Q: The target is a LexA family protein from Bacillota.

Target sequence: MNEFTLTADFGMTASDDGFIQYGIHPGDTIMFKKSEDFPVNGSIVAVIIDDGPITLKRISFYGDSLDCYLEGGSSRVAPIFISHAEYGRLKVLGVAVSVIHSLAPAEE

Starting binder sequence: MAPAVEAVLRLIRDSGATPDEVIREMEAVVDRADAGERLSRETVDRLADQINYRALQFGRAGELSEEHAAAIRGILRRLQRQ

Folding the sequences together gives this model.
């Protein structure tokens, strides 16, 4: 790998408006780095939960409970609570580091 | 205590580290902090974030026992008191 790919490891297209509050619009490309860069509390991550589809969540840890919370970008999406005993349900693929906005006319 | 903090952060990020190794080194750091070698709020927050995420990785891999979880929660409580 050369240094041109060092700023991001993979990208994914936002397919809905769940994170519009964070400036992520449908059709945007979100760039991620793999989890070797540990996310800080409140980071936006690409995750798989219960072998579901890759989805975008805001990950949070609270106090000393050793639980994590996965929030959608909208208040309409209920947070998912994952206790440490259930961490096997969760696969973090990467941490969002930048957003590339689409300037082409929308097809949705 | 800065060298010890940097050493434990390096260990936490090591994909080959075990829960027992991480717990042991974190307990050593918080023991020194309790004994008077102060940690800054910034350092406490960094350590808490890092150990929380590492525990998630251990748990996902099936390597986080209830005994490990209890020890890490104890470490987090002690960090909060700094």
């Amino acid at each position: 790998m050369n240094e041109f790919t060092l700023t991001a490891d993979f990208g994914m297209t936002a397919s809905d408006d769940g994170f519009i509050q964070y400036g992520i619009h449908p059709g945007d490309t979100i760039m991620f780095k793999k989890s070797e860069d540990f996310p800080v509390n409140g980071s936006i991550v690409a995750v798989i939960i219960d072998d579901g589809p890759i989805t975008l969540k805001r990950i949070s840890f609270y106090g000393d409970s050793l639980d994590c919370y996965l929030e959608g970008g909208s208040s309409r999406v209920a947070p998912i609570f994952i206790s440490h005993a259930e961490y096997g349900r969760l696969k973090v693929l990467g941490v969002a580091v930048s957003v590339i906005h689409s300037l082409a006319p929308a097809e949705e | 205590m800065a060298p010890a903090v940097e050493a434990v952060l390096r260990l936490i990020r090591d994909s080959g580290a075990t829960p027992d190794e991480v717990i042991r080194e974190m307990e050593a750091v918080v023991d020194r902090a309790d004994a008077g070698e102060r940690l800054s709020r910034e350092t406490v927050d960094r350590l808490a974030d890092q150990i929380n995420y590492r525990a998630l990785q251990f748990g996902r891999a099936g390597e986080l026992s209830e005994e490990h979880a209890a020890a890490i929660r104890g470490i987090l409580r002690r960090l909060q008191r700094q």

A: All structures and binding effects described here come from computational prediction, not laboratory measurement.

Q: The first trial is A55→D, in the binder's third helix. What happens?

A: A55 rests against the target's L66. With aspartate there, computed binding goes down sharply, and no reliable bound arrangement emerges. A charge is probably hard to accommodate against a nonpolar leucine. The starting design remains the parent, the design on which changes are made.

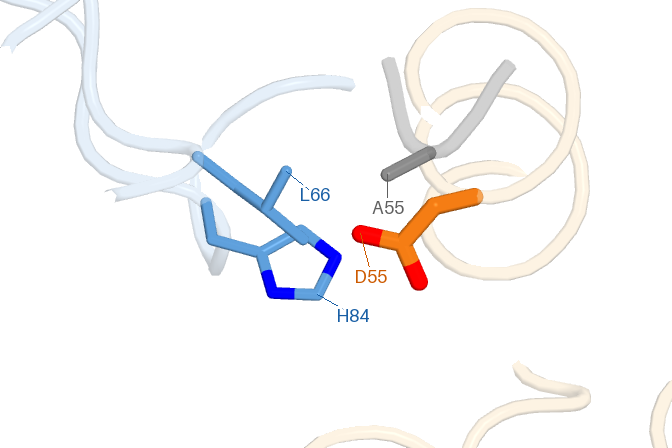
A55→D near target L66 and H84, with the old side chain gray, the new one orange and target residues blue. Throughout, dashed lines are the polar contacts of just the one model drawn; some don't hold up in repeat predictions, and the text doesn't count them.

Q: What about L64→K in a binder loop, with L76→F and Q80→N in helix 4?

A: Binder L76 contacts target D64, while L64 only grazes target L66 and H84, and Q80 skims target G63 and D64. The result is a large predicted loss, with no trustworthy placement on the target. The bulkier phenylalanine may crowd the target's loop, but the changes cannot be judged separately.

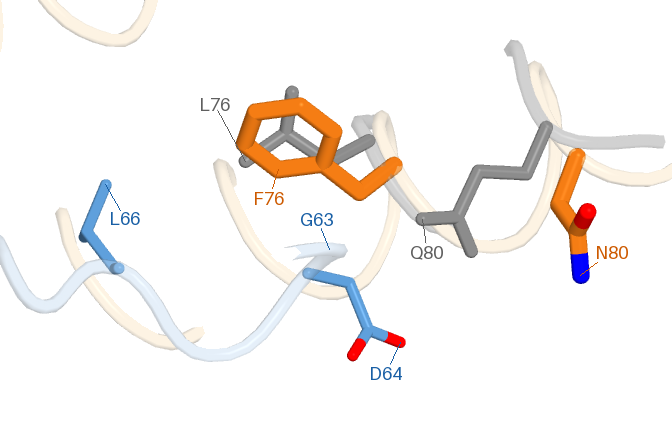
L76→F and Q80→N overlaid on the parent's pose, beside target G63, D64 and L66.

Q: How does L56→I, in helix 3, fare?

A: L56 sits against the target's F61, Y87 and L90. The variant is a better predicted binder and becomes the parent. Isoleucine meets the same residues, so the contacts alone don't explain the gain. Its earlier branching may fit this hydrophobic patch more snugly.

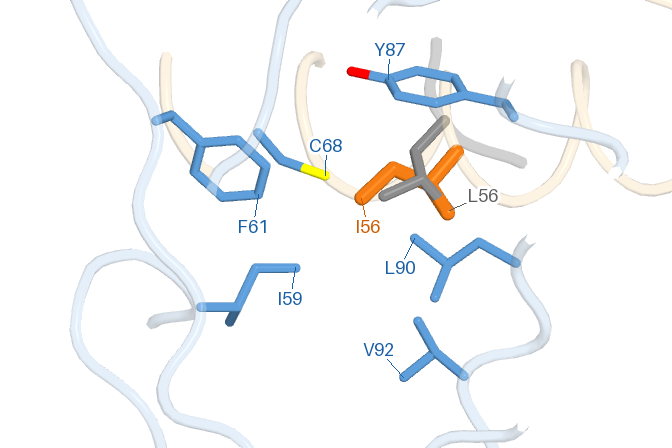
L56→I among target F61, Y87, L90 and V92.

Q: And D49→N together with R60→F, both in helix 3?

A: D49 lightly brushes target V40, N41 and F61. R60 hydrogen-bonds to the backbone of target G88 and lies against K91. This pair scores far below the parent, and the complex is too uncertain to read. Phenylalanine cannot supply arginine's hydrogen bond, a plausible cause, although D49→N may contribute.

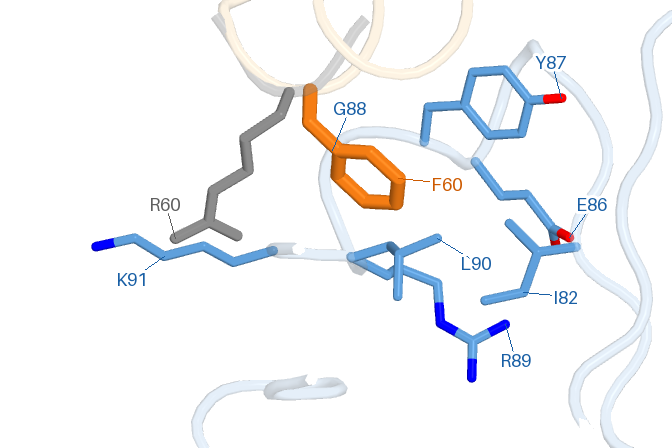
R60→F superimposed on the parent's pose, near target G88, L90 and K91.

Q: What comes of Q50→S and Y53→F in the same helix?

A: Q50 has only glancing contact with target F38 and P39, and Y53 touches target V92. Computed binding goes up, and both changes carry forward. S50 has no lasting partner, while F53 reaches target S35, V92 and V95. Dropping the hydroxyl may let the ring settle among the valines, though the smaller serine could also help.

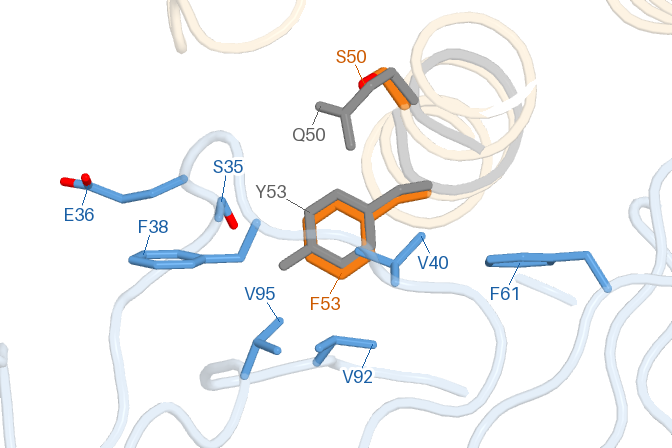
Y53→F and Q50→S with target S35, F38, V92 and V95.

Q: What does R60→Q do by itself?

A: R60 still hydrogen-bonds to the target's G88 backbone and touches K91. The change gives a predicted loss, so arginine stays. Glutamine contacts target L90 instead, while binder I56 loses L90 and binder L64 picks up target Y87. The shorter, neutral side chain seems unable to replace arginine's bond to the backbone.

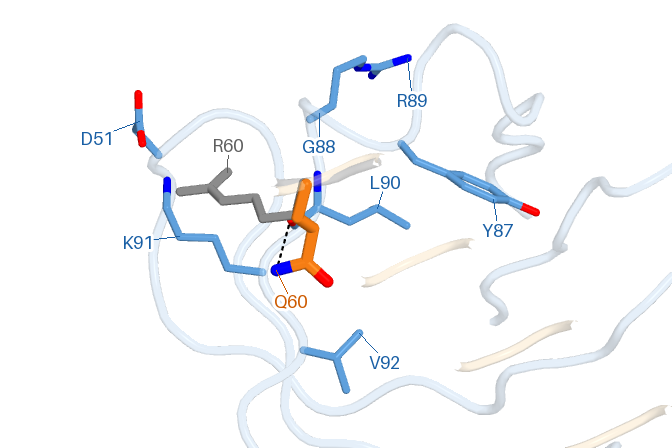
R60→Q beside target D51, G88, L90 and K91.

Q: Suppose R54→K and Q57→R in helix 3 are combined with Q80→R in helix 4?

A: R54 has no consistent target contact, Q57 hydrogen-bonds to target S35, and Q80 now leans on target D64. The combination scores above the parent and replaces it. R57 forms a salt bridge with target E36, K54 remains unengaged, and R80 stays against D64. Binder F53 also gains target I59, and I56 gains target V92. The new charge pair is a likely contributor, but no trial isolates it.

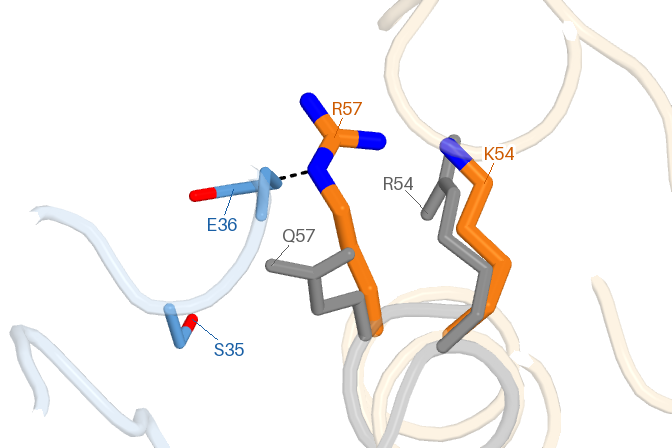
Q57→R and R54→K with target S35 and E36.

Q: How about R13→H in helix 1, plus F53→V and G59→V in helix 3?

A: R13 touches target E36, and G59 just skirts target Y87 and G88. F53 is by now surrounded by target S35, P39, V40, V45, I59, F61 and V95. This variant is expected to be a much weaker binder and has no dependable docked structure. Valine probably cannot fill the ring's space, though the other changes may share the blame.

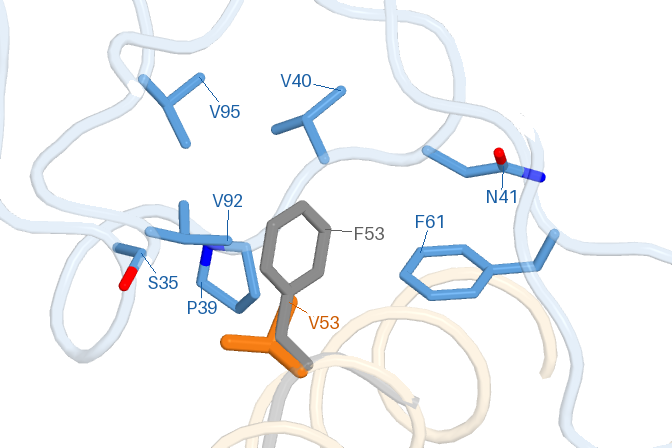
F53→V placed on the parent's pose, among target P39, V40, F61 and V95.

Q: What follows from I56→H with R77→K, the latter in helix 4?

A: I56 nestles among target F61, Y87, L90 and V92, and R77 makes a salt bridge with target D64. Computed binding falls steeply, leaving the binder's position unresolved. Lysine preserves the positive charge, so suspicion falls mainly on polar histidine in a hydrophobic patch.

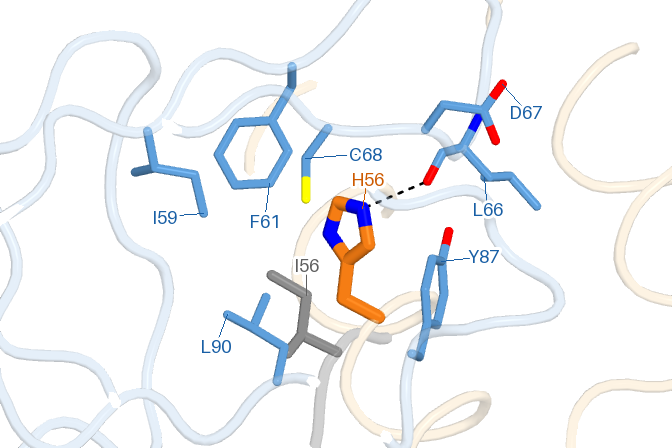
I56→H near target I59, F61, Y87 and L90.

Q: And I56→M paired with R80→Q?

A: I56 starts in that same patch, with R80 against target D64. The pair makes a far poorer predicted binder. M56 keeps target Y87, L90 and V92 but trades F61 for I59, and Q80 hardly reaches target G63 and D64. Binder R13 gains target F38, while F53 loses target S35, V40 and V95. The longer methionine may shift the helix and unseat the ring, although the lost charge at 80 could matter too.

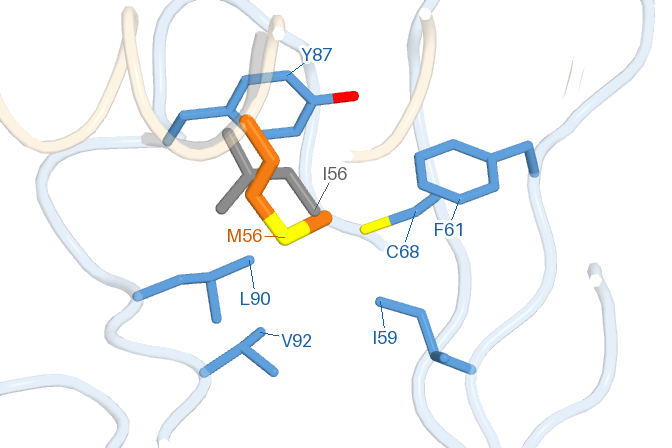
I56→M amid target I59, F61, Y87, L90 and V92.

Q: What is the effect of I56→E and R60→M, with R73→V in helix 4?

A: I56 occupies its hydrophobic patch, and R73 lies along target S65 and L66. In this parent, R60 has a salt bridge to target D51, besides bonding to the G88 backbone and touching L90 and K91. The predicted loss is large, and no credible complex forms. Burying a carboxylate and removing R60's polar bonds could each be costly, as could shortening residue 73.

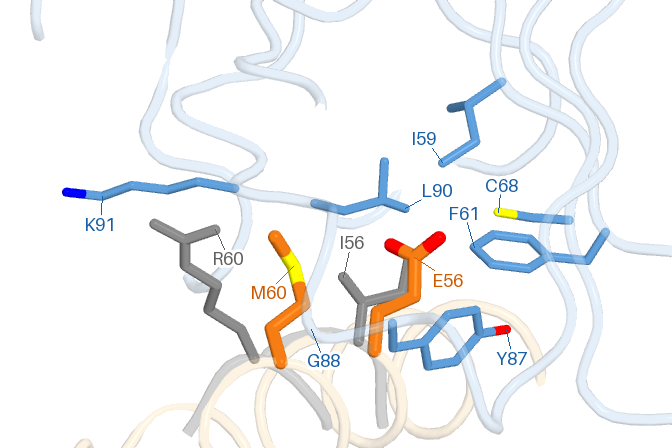
I56→E and R60→M mapped onto the parent's pose, with target F61, Y87, G88, L90 and K91.

Q: What if R77→Q is the only change?

A: R77 is salt-bridged to target D64. Computed binding is essentially unchanged, and the parent stays. Q77 still touches D64 without the charge pair, while binder A55 gains target Y87 and R57 hydrogen-bonds to target S35. Either the bridge adds little or the new contacts compensate.

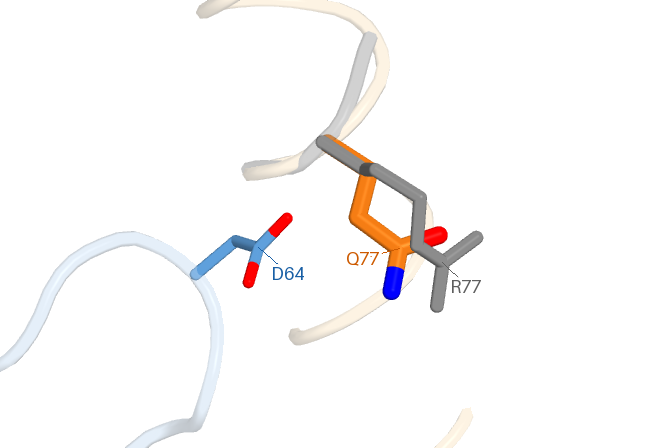
R77→Q next to target D64.

Q: How does E66→S, in helix 4, compare?

A: Binder E66 hydrogen-bonds to target H84. The variant scores about level with the parent and is not kept. Serine has no stable contact, but binder R73 takes up a hydrogen bond to H84. R57 loses its packing against target E36 and bonds to S35 and the V92 backbone. These replacements may offset the missing bond.

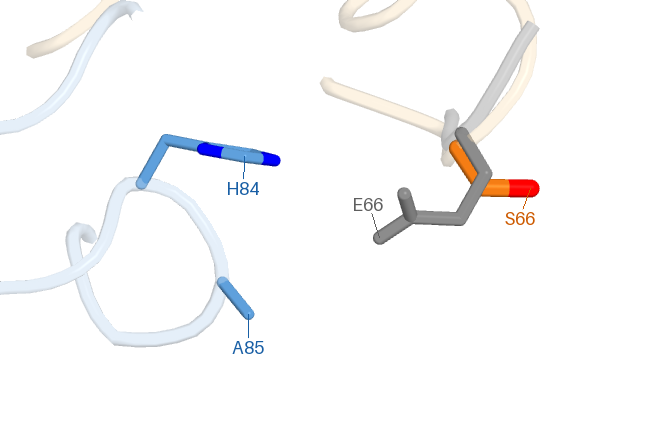
E66→S alongside target H84 and A85.

Q: Back in helix 3, what about S50→A?

A: S50 makes only faint contact with target P39. Computed binding goes down, so serine is retained. Alanine touches target F38, but binder F53 loses target V40 and V95, and I56 loses target V92. The added contact appears to come at the expense of the central hydrophobic fit.

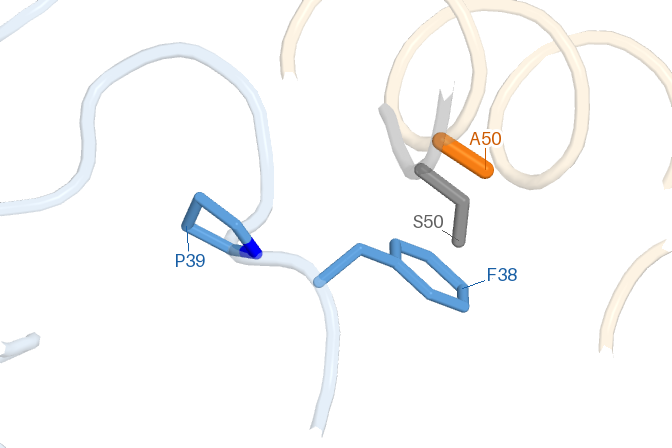
S50→A by target F38 and P39.

Q: What does F53→N do?

A: F53 fills the largely nonpolar pocket that includes target V40, V45, I59, F61 and V95. With asparagine, the design scores far below the parent and cannot be placed reliably. This lone change shows that the position matters, presumably because a small polar amide cannot match the ring's hydrophobic surface.

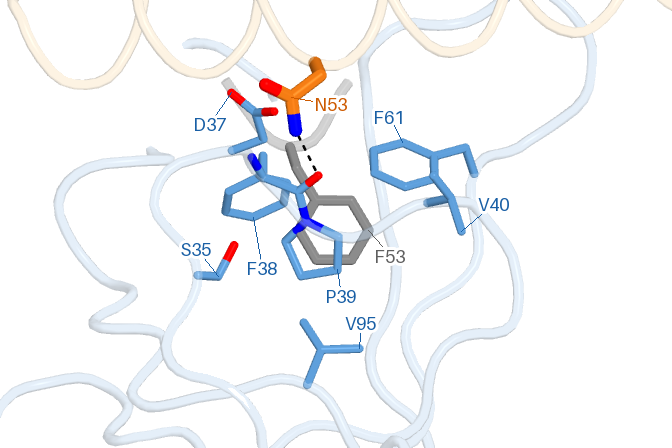
F53→N among target S35, P39, V40, F61 and V95.

Q: And E66→N?

A: The parent's E66 has its hydrogen bond to target H84. Predicted binding holds about steady, and the change is not adopted. N66 makes no persistent contact, while binder R73 bonds to H84, and R57 to target S35 and the V92 backbone. As with serine, the glutamate's bond looks replaceable.

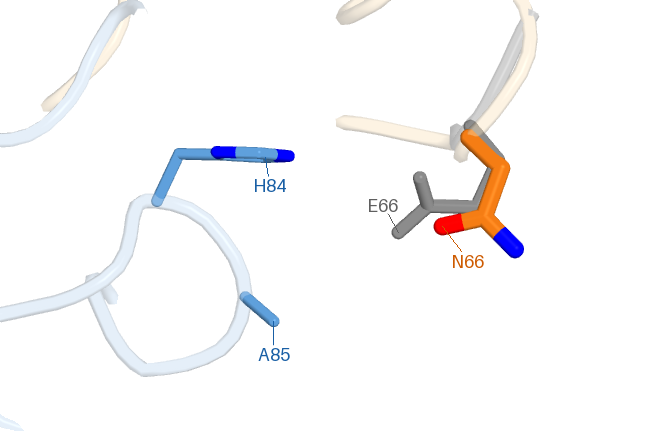
E66→N near target H84 and A85.

Q: Which design comes out best overall?

A: It is the one carrying Q50→S, Y53→F, R54→K, L56→I, Q57→R and Q80→R. It is a far better predicted binder than the start, and its interface is modelled with confidence.

Final sequence: MAPAVEAVLRLIRDSGATPDEVIREMEAVVDRADAGERLSRETVDRLADSINFKAIRFGRAGELSEEHAAAIRGILRRLRRQ

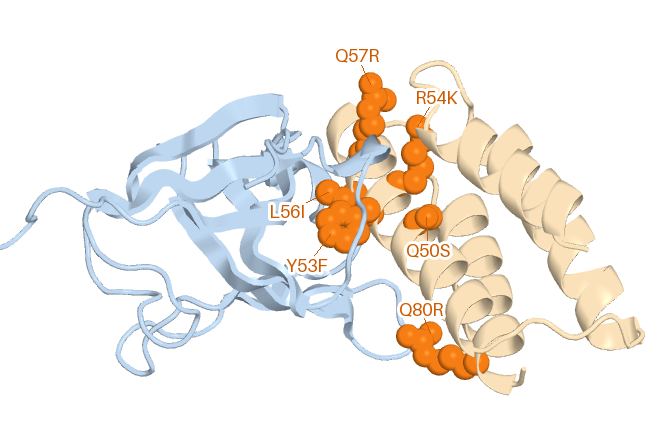
The whole final complex, with the target pale blue, the binder pale orange and side chains that differ from the start as orange spheres.

Q: What does this target want from a binder?

A: The predictions favor a hydrophobic center on binder helix 3. Phenylalanine at 53 fills the pocket around target V40, I59, F61 and V95, and isoleucine at 56 suits the F61, Y87, L90 and V92 patch better than leucine does. Nearby, they favor alanine at 55 against target L66, and serine over alanine at 50.

Around that center, they favor long, positive side chains. R60 reaches target D51 and the G88 backbone and outperforms glutamine, while R57 pairs with target E36, though its benefit is seen only alongside other changes. Helix 4 covers target D64, S65, L66 and H84, and tolerates the neutral polar replacements tried at binder positions 66 and 77.

The predictions argue against a negative charge at 55, a small polar residue at 53 and giving up arginine at 60. Valine at 53 and histidine, glutamate or methionine at 56 also look worth avoiding, with less certainty because each appears only in combination.